The target is a DUF3303 domain-containing protein from Candidatus Lokiarchaeota. Its binding site combines a largely hydrophobic surface of helix and strands with neighbouring loops.

Target sequence: MIFITTQWTPYNKVDEWFKIFQEVKGKIPSIVKKWQTFALPDENRGIKGYNIIMVEKGNADEALIEIGKLFAPFWKIEGFAMKIETALSMRDAVKVSGKSL

The starting design is a helical minibinder of 66 residues: DTVDVDEELQIFVRQVKEQKGRDVSKAAQDVLRKIAKTVARIAKKNGADSRLAVQMFFAMLLFANQ

Predicted starting complex, target first:
């Protein structure tokens, strides 16, 4: 299962972001198979980050809770915003469609 | 506060080599330099520390290569 998180950190809160990042960067949940992070500027909202998070099958509810716990410390940053979405892999989309590739 | 984007980029390139065993292509470095300059400009426009903003940008990218 794939989770996509999007977050924005205000440019004047980067010091707070670094403090929290040091505390959480080593605590990726063991149910996570792969974690990719991307970053770019957003003119109006702050530094924008994307995470693509692949999780072991059968752990979606647990994964959502563990990902939420990992990001929760960042919610204390005034003006921090995020969203969490789910997505299908190409392999999973083929299964849902009933087609073979 | 003046940020040296080229210095921050070279630190990132070195860290990718040391931690991932990978080179960052010249084309990728050129793109990253442009994005980092945009981060610095927007941070400065918002009255923020442009060096820290550029460092955050590269820190997030380095995490993604784990």
């Amino acid at each position: 299962m794939i989770f996509i998180t999007t977050q924005w950190t205000p440019y004047n809160k980067v010091d707070e972001w670094f403090k929290i990042f040091q505390e959480v960067k080593g605590k990726i949940p063991s149910i996570v198979k792969k974690w990719q992070t991307f970053a770019l500027p957003d003119e109006n909202r702050g530094i924008k980050g994307y995470n693509i998070i692949m999780v072991e099958k059968g752990n979606a509810d647990e994964a959502l809770i563990e990902i939420g716990k990992l990001f929760a410390p960042f919610w204390k940053i005034e003006g921090f915003a995020m969203k969490i979405e789910t997505a299908l892999s190409m392999r999973d989309a083929v299964k849902v469609s009933g087609k073979s590739l | 506060d003046t940020v040296d984007v080229d210095e921050e980029l070279q630190i990132f390139v070195r860290q990718v080599k040391e931690q991932k065993g990978r080179d960052v292509s010249k084309a990728a470095q050129d793109v990253l330099r442009k994005i980092a300059k945009t981060v610095a400009r927007i941070a400065k426009k918002n009255g923020a520390d442009s060096r820290l903003a550029v460092q955050m940008f590269f820190a997030m990218l380095l995490f993604a290569n784990q």

All structures and verdicts on binding here come from computed models of the interface, and no experiment supports them. Each trial mutates the template, meaning the best binder so far.

What does I42L do, where the isoleucine in binder helix 2 rests against target Y11, P41 and E43? Predicted affinity is far higher, and this variant becomes the template. Leucine keeps Y11 and E43, while binder N46 gains target Y11 and binder A48 gains target N12. Leucine lacks isoleucine's beta branch, a fork next to the backbone, and may let the helix settle better.

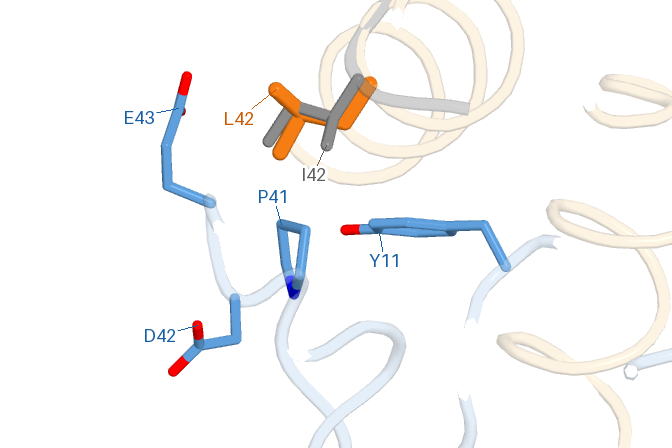
I42L is shown with the old side chain gray, the new one orange, and target Y11, P41, D42 and E43 blue. These views use one predicted model apiece and draw its polar contacts as dashes; the text follows the consensus of the predictions, so the two can differ.

How do A43L, F57M and F63I fare together, replacing residues that touch target Y11, target A39, and target F21, K25, I28 and W35, respectively? The variant is far inferior by the score. It has no reliable bound structure, so contacts cannot explain the loss, and no single mutation can be blamed.

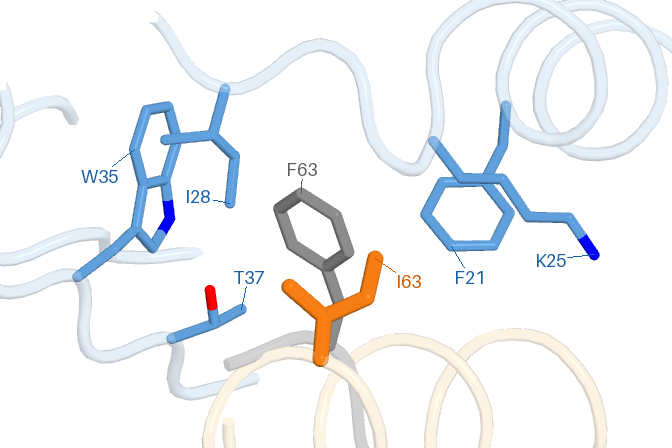
F63I is shown with target F21, K25, I28 and W35.

What follows from I35T and N46K in helix 2, where the isoleucine contacts target P41 and the asparagine target Y11? Computed binding goes up, and both mutations are kept. Each new residue retains the same partner, so the contacts reveal neither the reason nor which mutation matters.

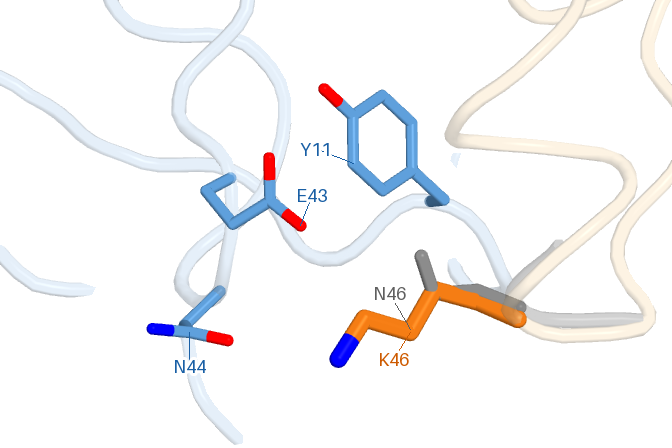
N46K appears beside target Y11, E43 and N44.

What happens when K46G removes the lysine lying against target Y11? Predicted affinity is lower, so lysine stays. Glycine makes no lasting target contact, and its flexibility may also weaken the helix.

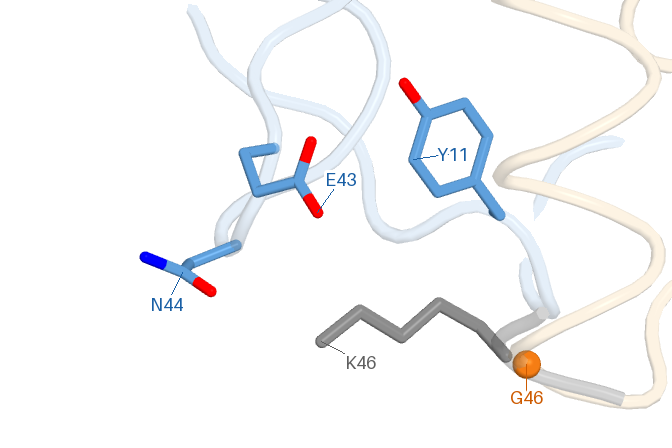
K46G is shown with target Y11, E43 and N44.

How does L42D affect the position that meets target Y11 and E43? Computed binding goes down. The aspartate keeps only Y11, plausibly because it offers little hydrophobic surface and its negative charge repels E43.

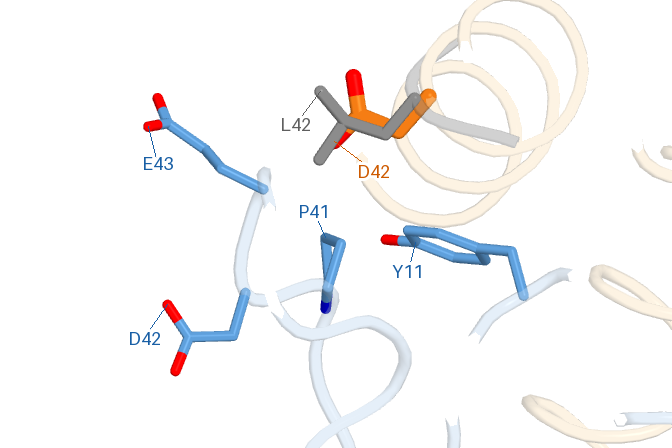
L42D appears with target Y11, P41, D42 and E43.

Binder N65, in the terminal loop, forms a backbone-to-backbone hydrogen bond with target W35, so what does N65W do? Predicted affinity is about the same, and the template keeps asparagine. Tryptophan preserves the bond, which needs no particular side chain, and leans on target I28 and W35 to no clear benefit.

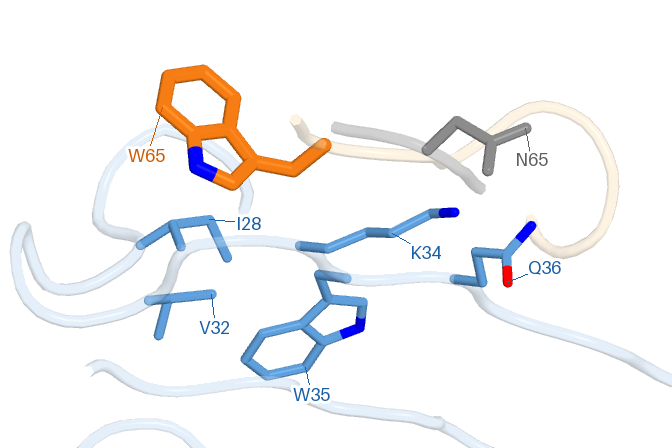
N65W is shown near target I28, K34 and W35.

What comes of L42V, which shortens the side chain facing target Y11 and E43? By the score, it is far inferior. Valine still reaches both residues, so lost partners are not the explanation. Valine and isoleucine both trail leucine widely, suggesting that beta branching suits this helical position poorly.

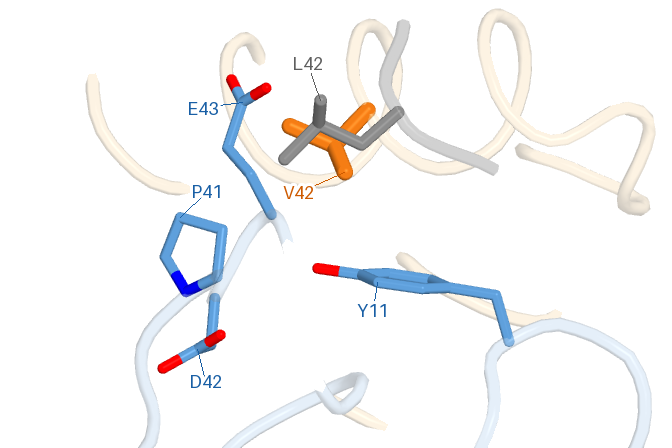
L42V appears beside target Y11, P41, D42 and E43.

What is the effect of V39E with M60L, where the valine touches target P41 and the methionine, in helix 3, target W17 and A39? Computed binding goes down, and neither is kept. Glutamate hydrogen-bonds to target Y11 and contacts P41 and I47, while leucine keeps methionine's partners. Binder N65 loses its backbone bond to target W35. Partly burying a charge may be costly, but the two mutations are not tested separately.

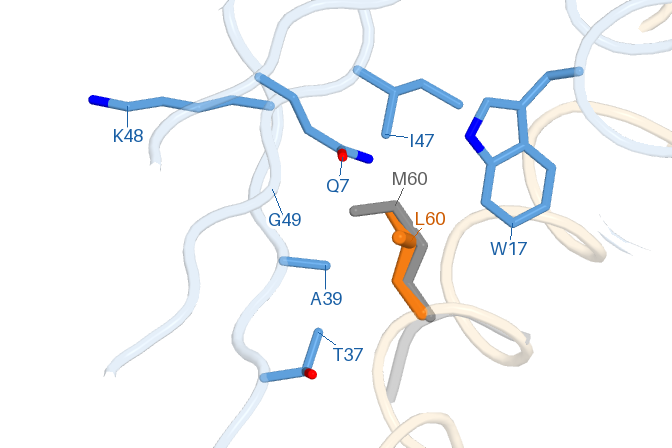
M60L is shown with target W17, T37, A39 and I47.

How does V39Y alone change things at that contact with target P41? Predicted affinity is far lower. Tyrosine reaches target Y11, L40, P41 and I47 and hydrogen-bonds to the backbone of L40 and K48. However, binder T35, A48 and M60 lose target P41, N12 and A39, respectively, suggesting that the large ring displaces other parts of the interface.

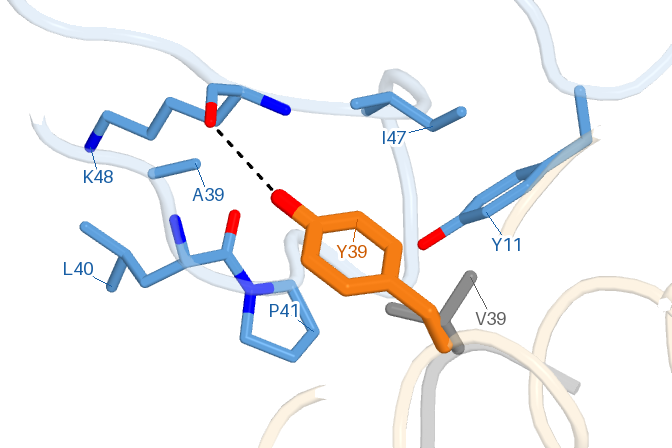
V39Y appears among target Y11, L40, P41, I47 and K48.

What does Q55I do in helix 3, where glutamine lies against target F18? It is inferior by the score. Isoleucine also touches F18, so the contacts leave the loss unexplained, but a more hydrophobic side chain is evidently not enough.

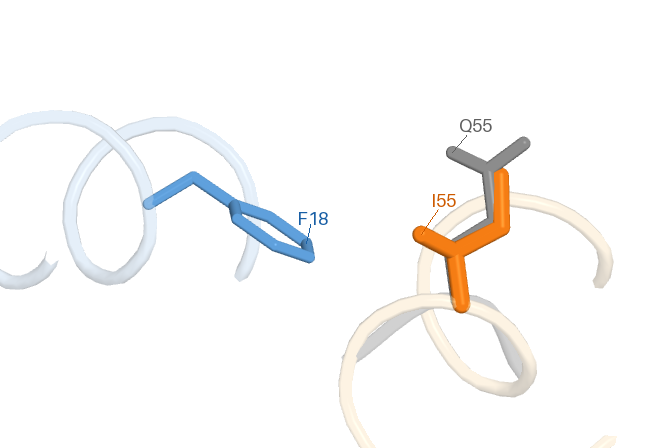
Q55I is shown beside target F18.

And what of Q55V, a smaller replacement for the same glutamine on target F18? Computed binding again goes down. Valine keeps F18, but binder A59 loses target W17 and binder L61 loses target F38. Both replacements are beta-branched and may suit the helix less well than glutamine.

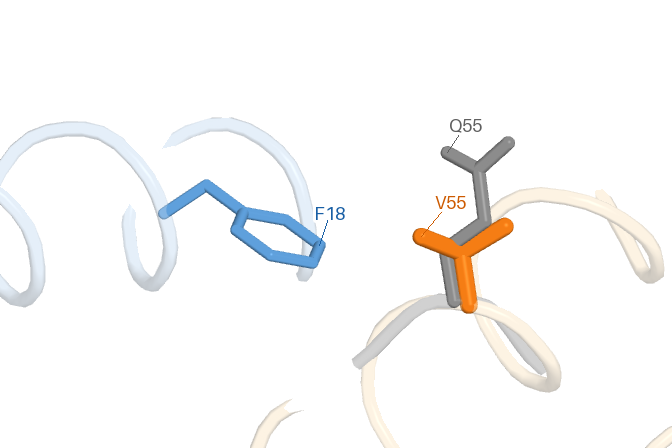
Q55V is shown beside target F18.

How do the loop mutations A48G, A64G and Q66N fare, when binder A48 contacts target Y11 and N12, binder A64 contacts target T37, and binder Q66 grazes target W35? Predicted affinity is higher, and all three enter the template. G48 only brushes target Y11 and N12, and G64 target I28 and W35. Binder N66 now meets target K34, and binder L52 gains target D15. More flexible loops may help the helices seat, though the gain belongs to the set.

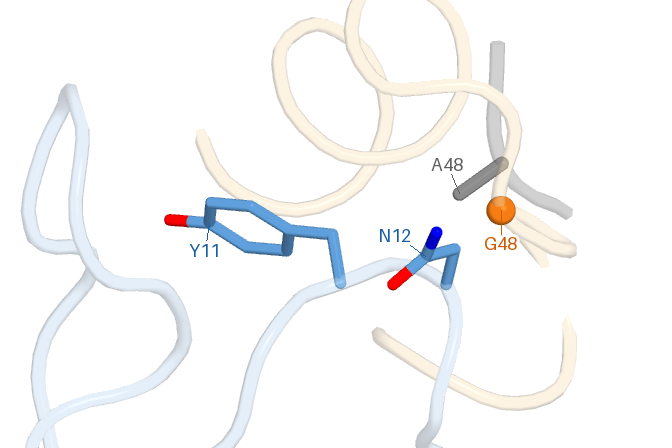
A48G appears with target Y11 and N12.

What happens with M56W, where the helix 3 methionine nestles among target T9, V14, W17, F18 and I47? Computed binding goes down sharply. Tryptophan loses T9 and adds target A39 and K48, while binder L61 loses target A39 and binder N65 loses target I28. The rigid ring probably fits this pocket less well than a flexible chain.

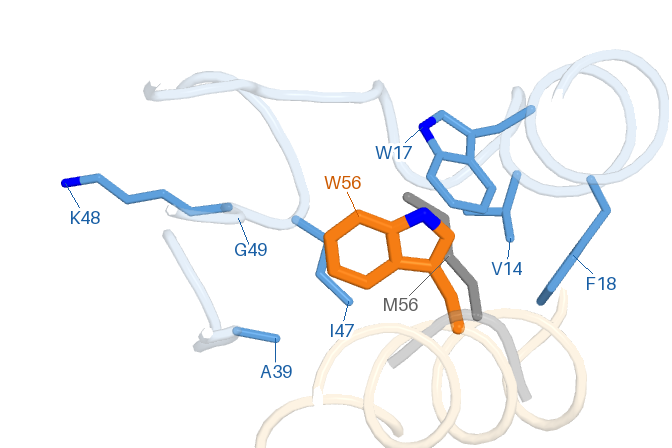
M56W is shown among target V14, W17, F18, A39 and I47.

What does N66Q do, restoring glutamine where asparagine touches target K34? Predicted affinity is essentially unchanged, and asparagine stays. Glutamine contacts target Q36 instead. This suggests that the earlier three-mutation gain owes more to one or both glycines.

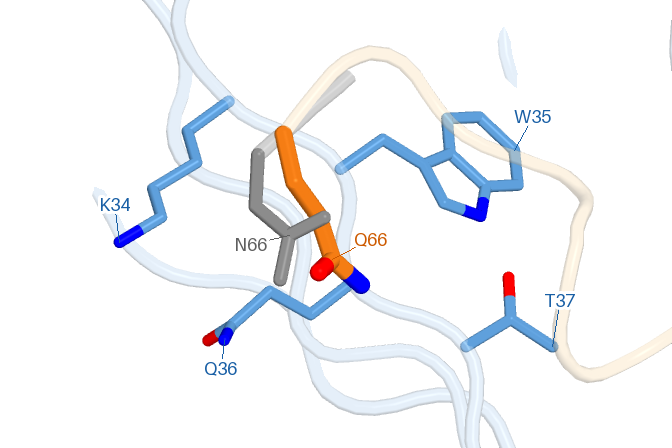
N66Q appears with target K34, W35 and Q36.

Binder A53 in helix 3 only skims target V14 and I47, so how does A53I fare? It is far inferior by the score. Isoleucine presses on target Y11, V14 and I47, and other helix 3 residues gain contacts, although binder L52 loses target D15. The extra bulk may crowd a space suited to alanine.

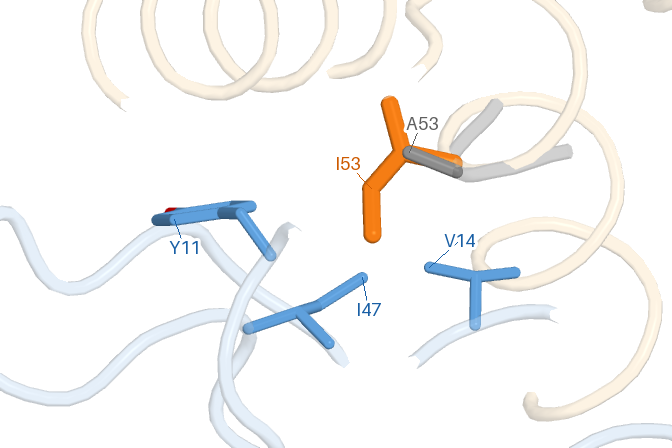
A53I is shown with target Y11, V14 and I47.

What results from L42F, which puts a ring where leucine meets target Y11 and E43? Computed binding goes up, and phenylalanine joins the template. It spans target Y11, P41, D42 and E43, and binder K46 gains a hydrogen bond to target N44. A broad side chain without a beta branch seems to cover these residues well.

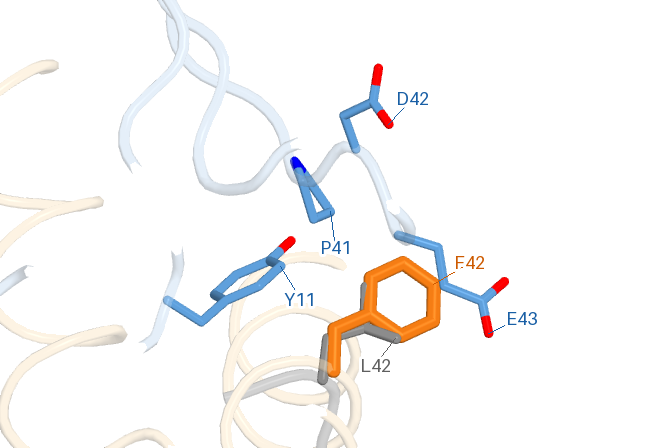
L42F appears against target Y11, P41, D42 and E43.

How do A43P and D49E act together, where the helix 2 alanine rests on target Y11 and the loop aspartate just reaches it? Predicted affinity is far lower. Both Y11 contacts persist, but binder T35 loses target P41, binder F42 loses target D42, and binder K46 loses its bond to target N44. Proline may distort the helix, though its effect is not isolated.

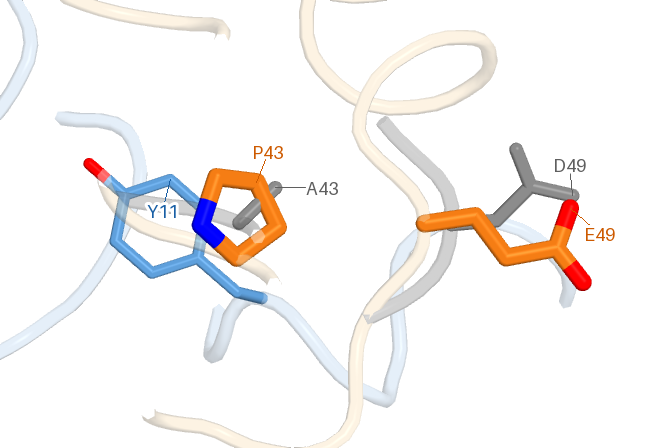
A43P and D49E are shown with target Y11.

What follows from D30E, F42L and S50P, given that binder F42 covers target Y11, P41, D42 and E43 while the other two have no stable partner? The variant is about level by the score, and the template stands. Leucine keeps only Y11 and E43, binder E30 and P50 remain unengaged, and the bond from binder K46 to target N44 disappears. The other mutations may offset leucine's earlier disadvantage, but the contacts do not show how.

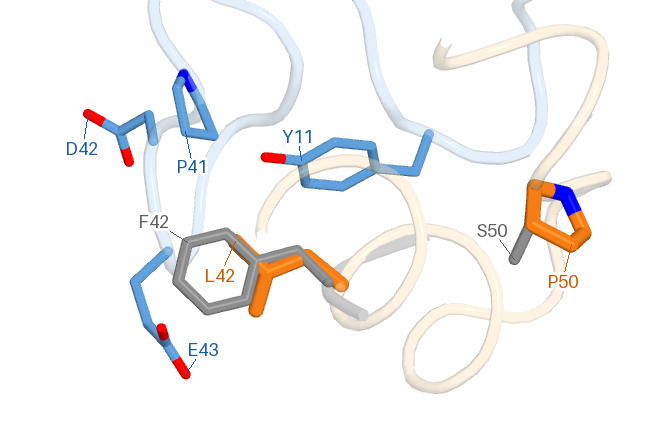
F42L and S50P appear with target Y11, P41, D42 and E43.

The best design carries I35T, I42F, N46K, A48G, A64G and Q66N. Its modelled interface is confident, and its predicted affinity is far higher than that of the start.

Final sequence: DTVDVDEELQIFVRQVKEQKGRDVSKAAQDVLRKTAKTVARFAKKKGGDSRLAVQMFFAMLLFGNN

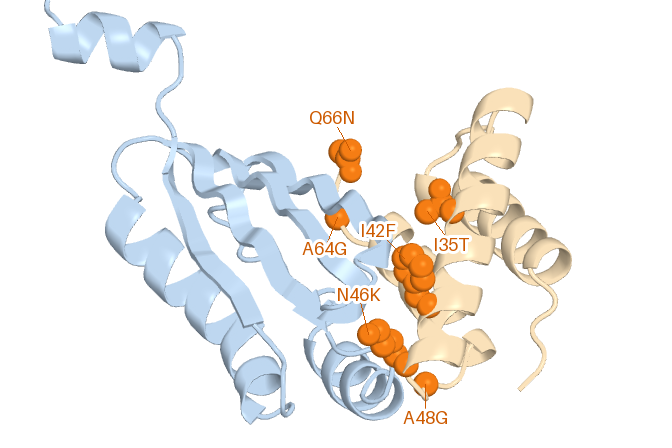
The final complex shows the target in pale blue and the binder in pale orange, with side chains that differ from the start as orange spheres.

The predictions favor a binder whose helix 2 covers target Y11 and P41 through N44. Binder position 42 does best with a sizeable hydrophobic side chain lacking a beta branch, phenylalanine first and leucine next. Lysine at binder position 46 reaches target Y11, E43 and N44, while binder K45, never varied, forms a salt bridge with E43.

On helix 3, the predictions favor flexible M56 in the pocket around target V14, W17 and F18, and Q55 against F18. Binder F57, M60, L61 and F63 extend the hydrophobic contact, though none is tested alone. In the binder's loops, glycines at 48 and 64 are favored as part of a set, and positions 65 and 66 tolerate the alternatives tried, with the backbone of 65 bonding to target W35.

The models disfavor beta branching at binder positions 42 and 55, aspartate at 42, glycine at 46, and possibly proline at 43. They also disfavor the bulkier side chains tried at 39, 53 and 56, which reach more of the target yet lower predicted affinity.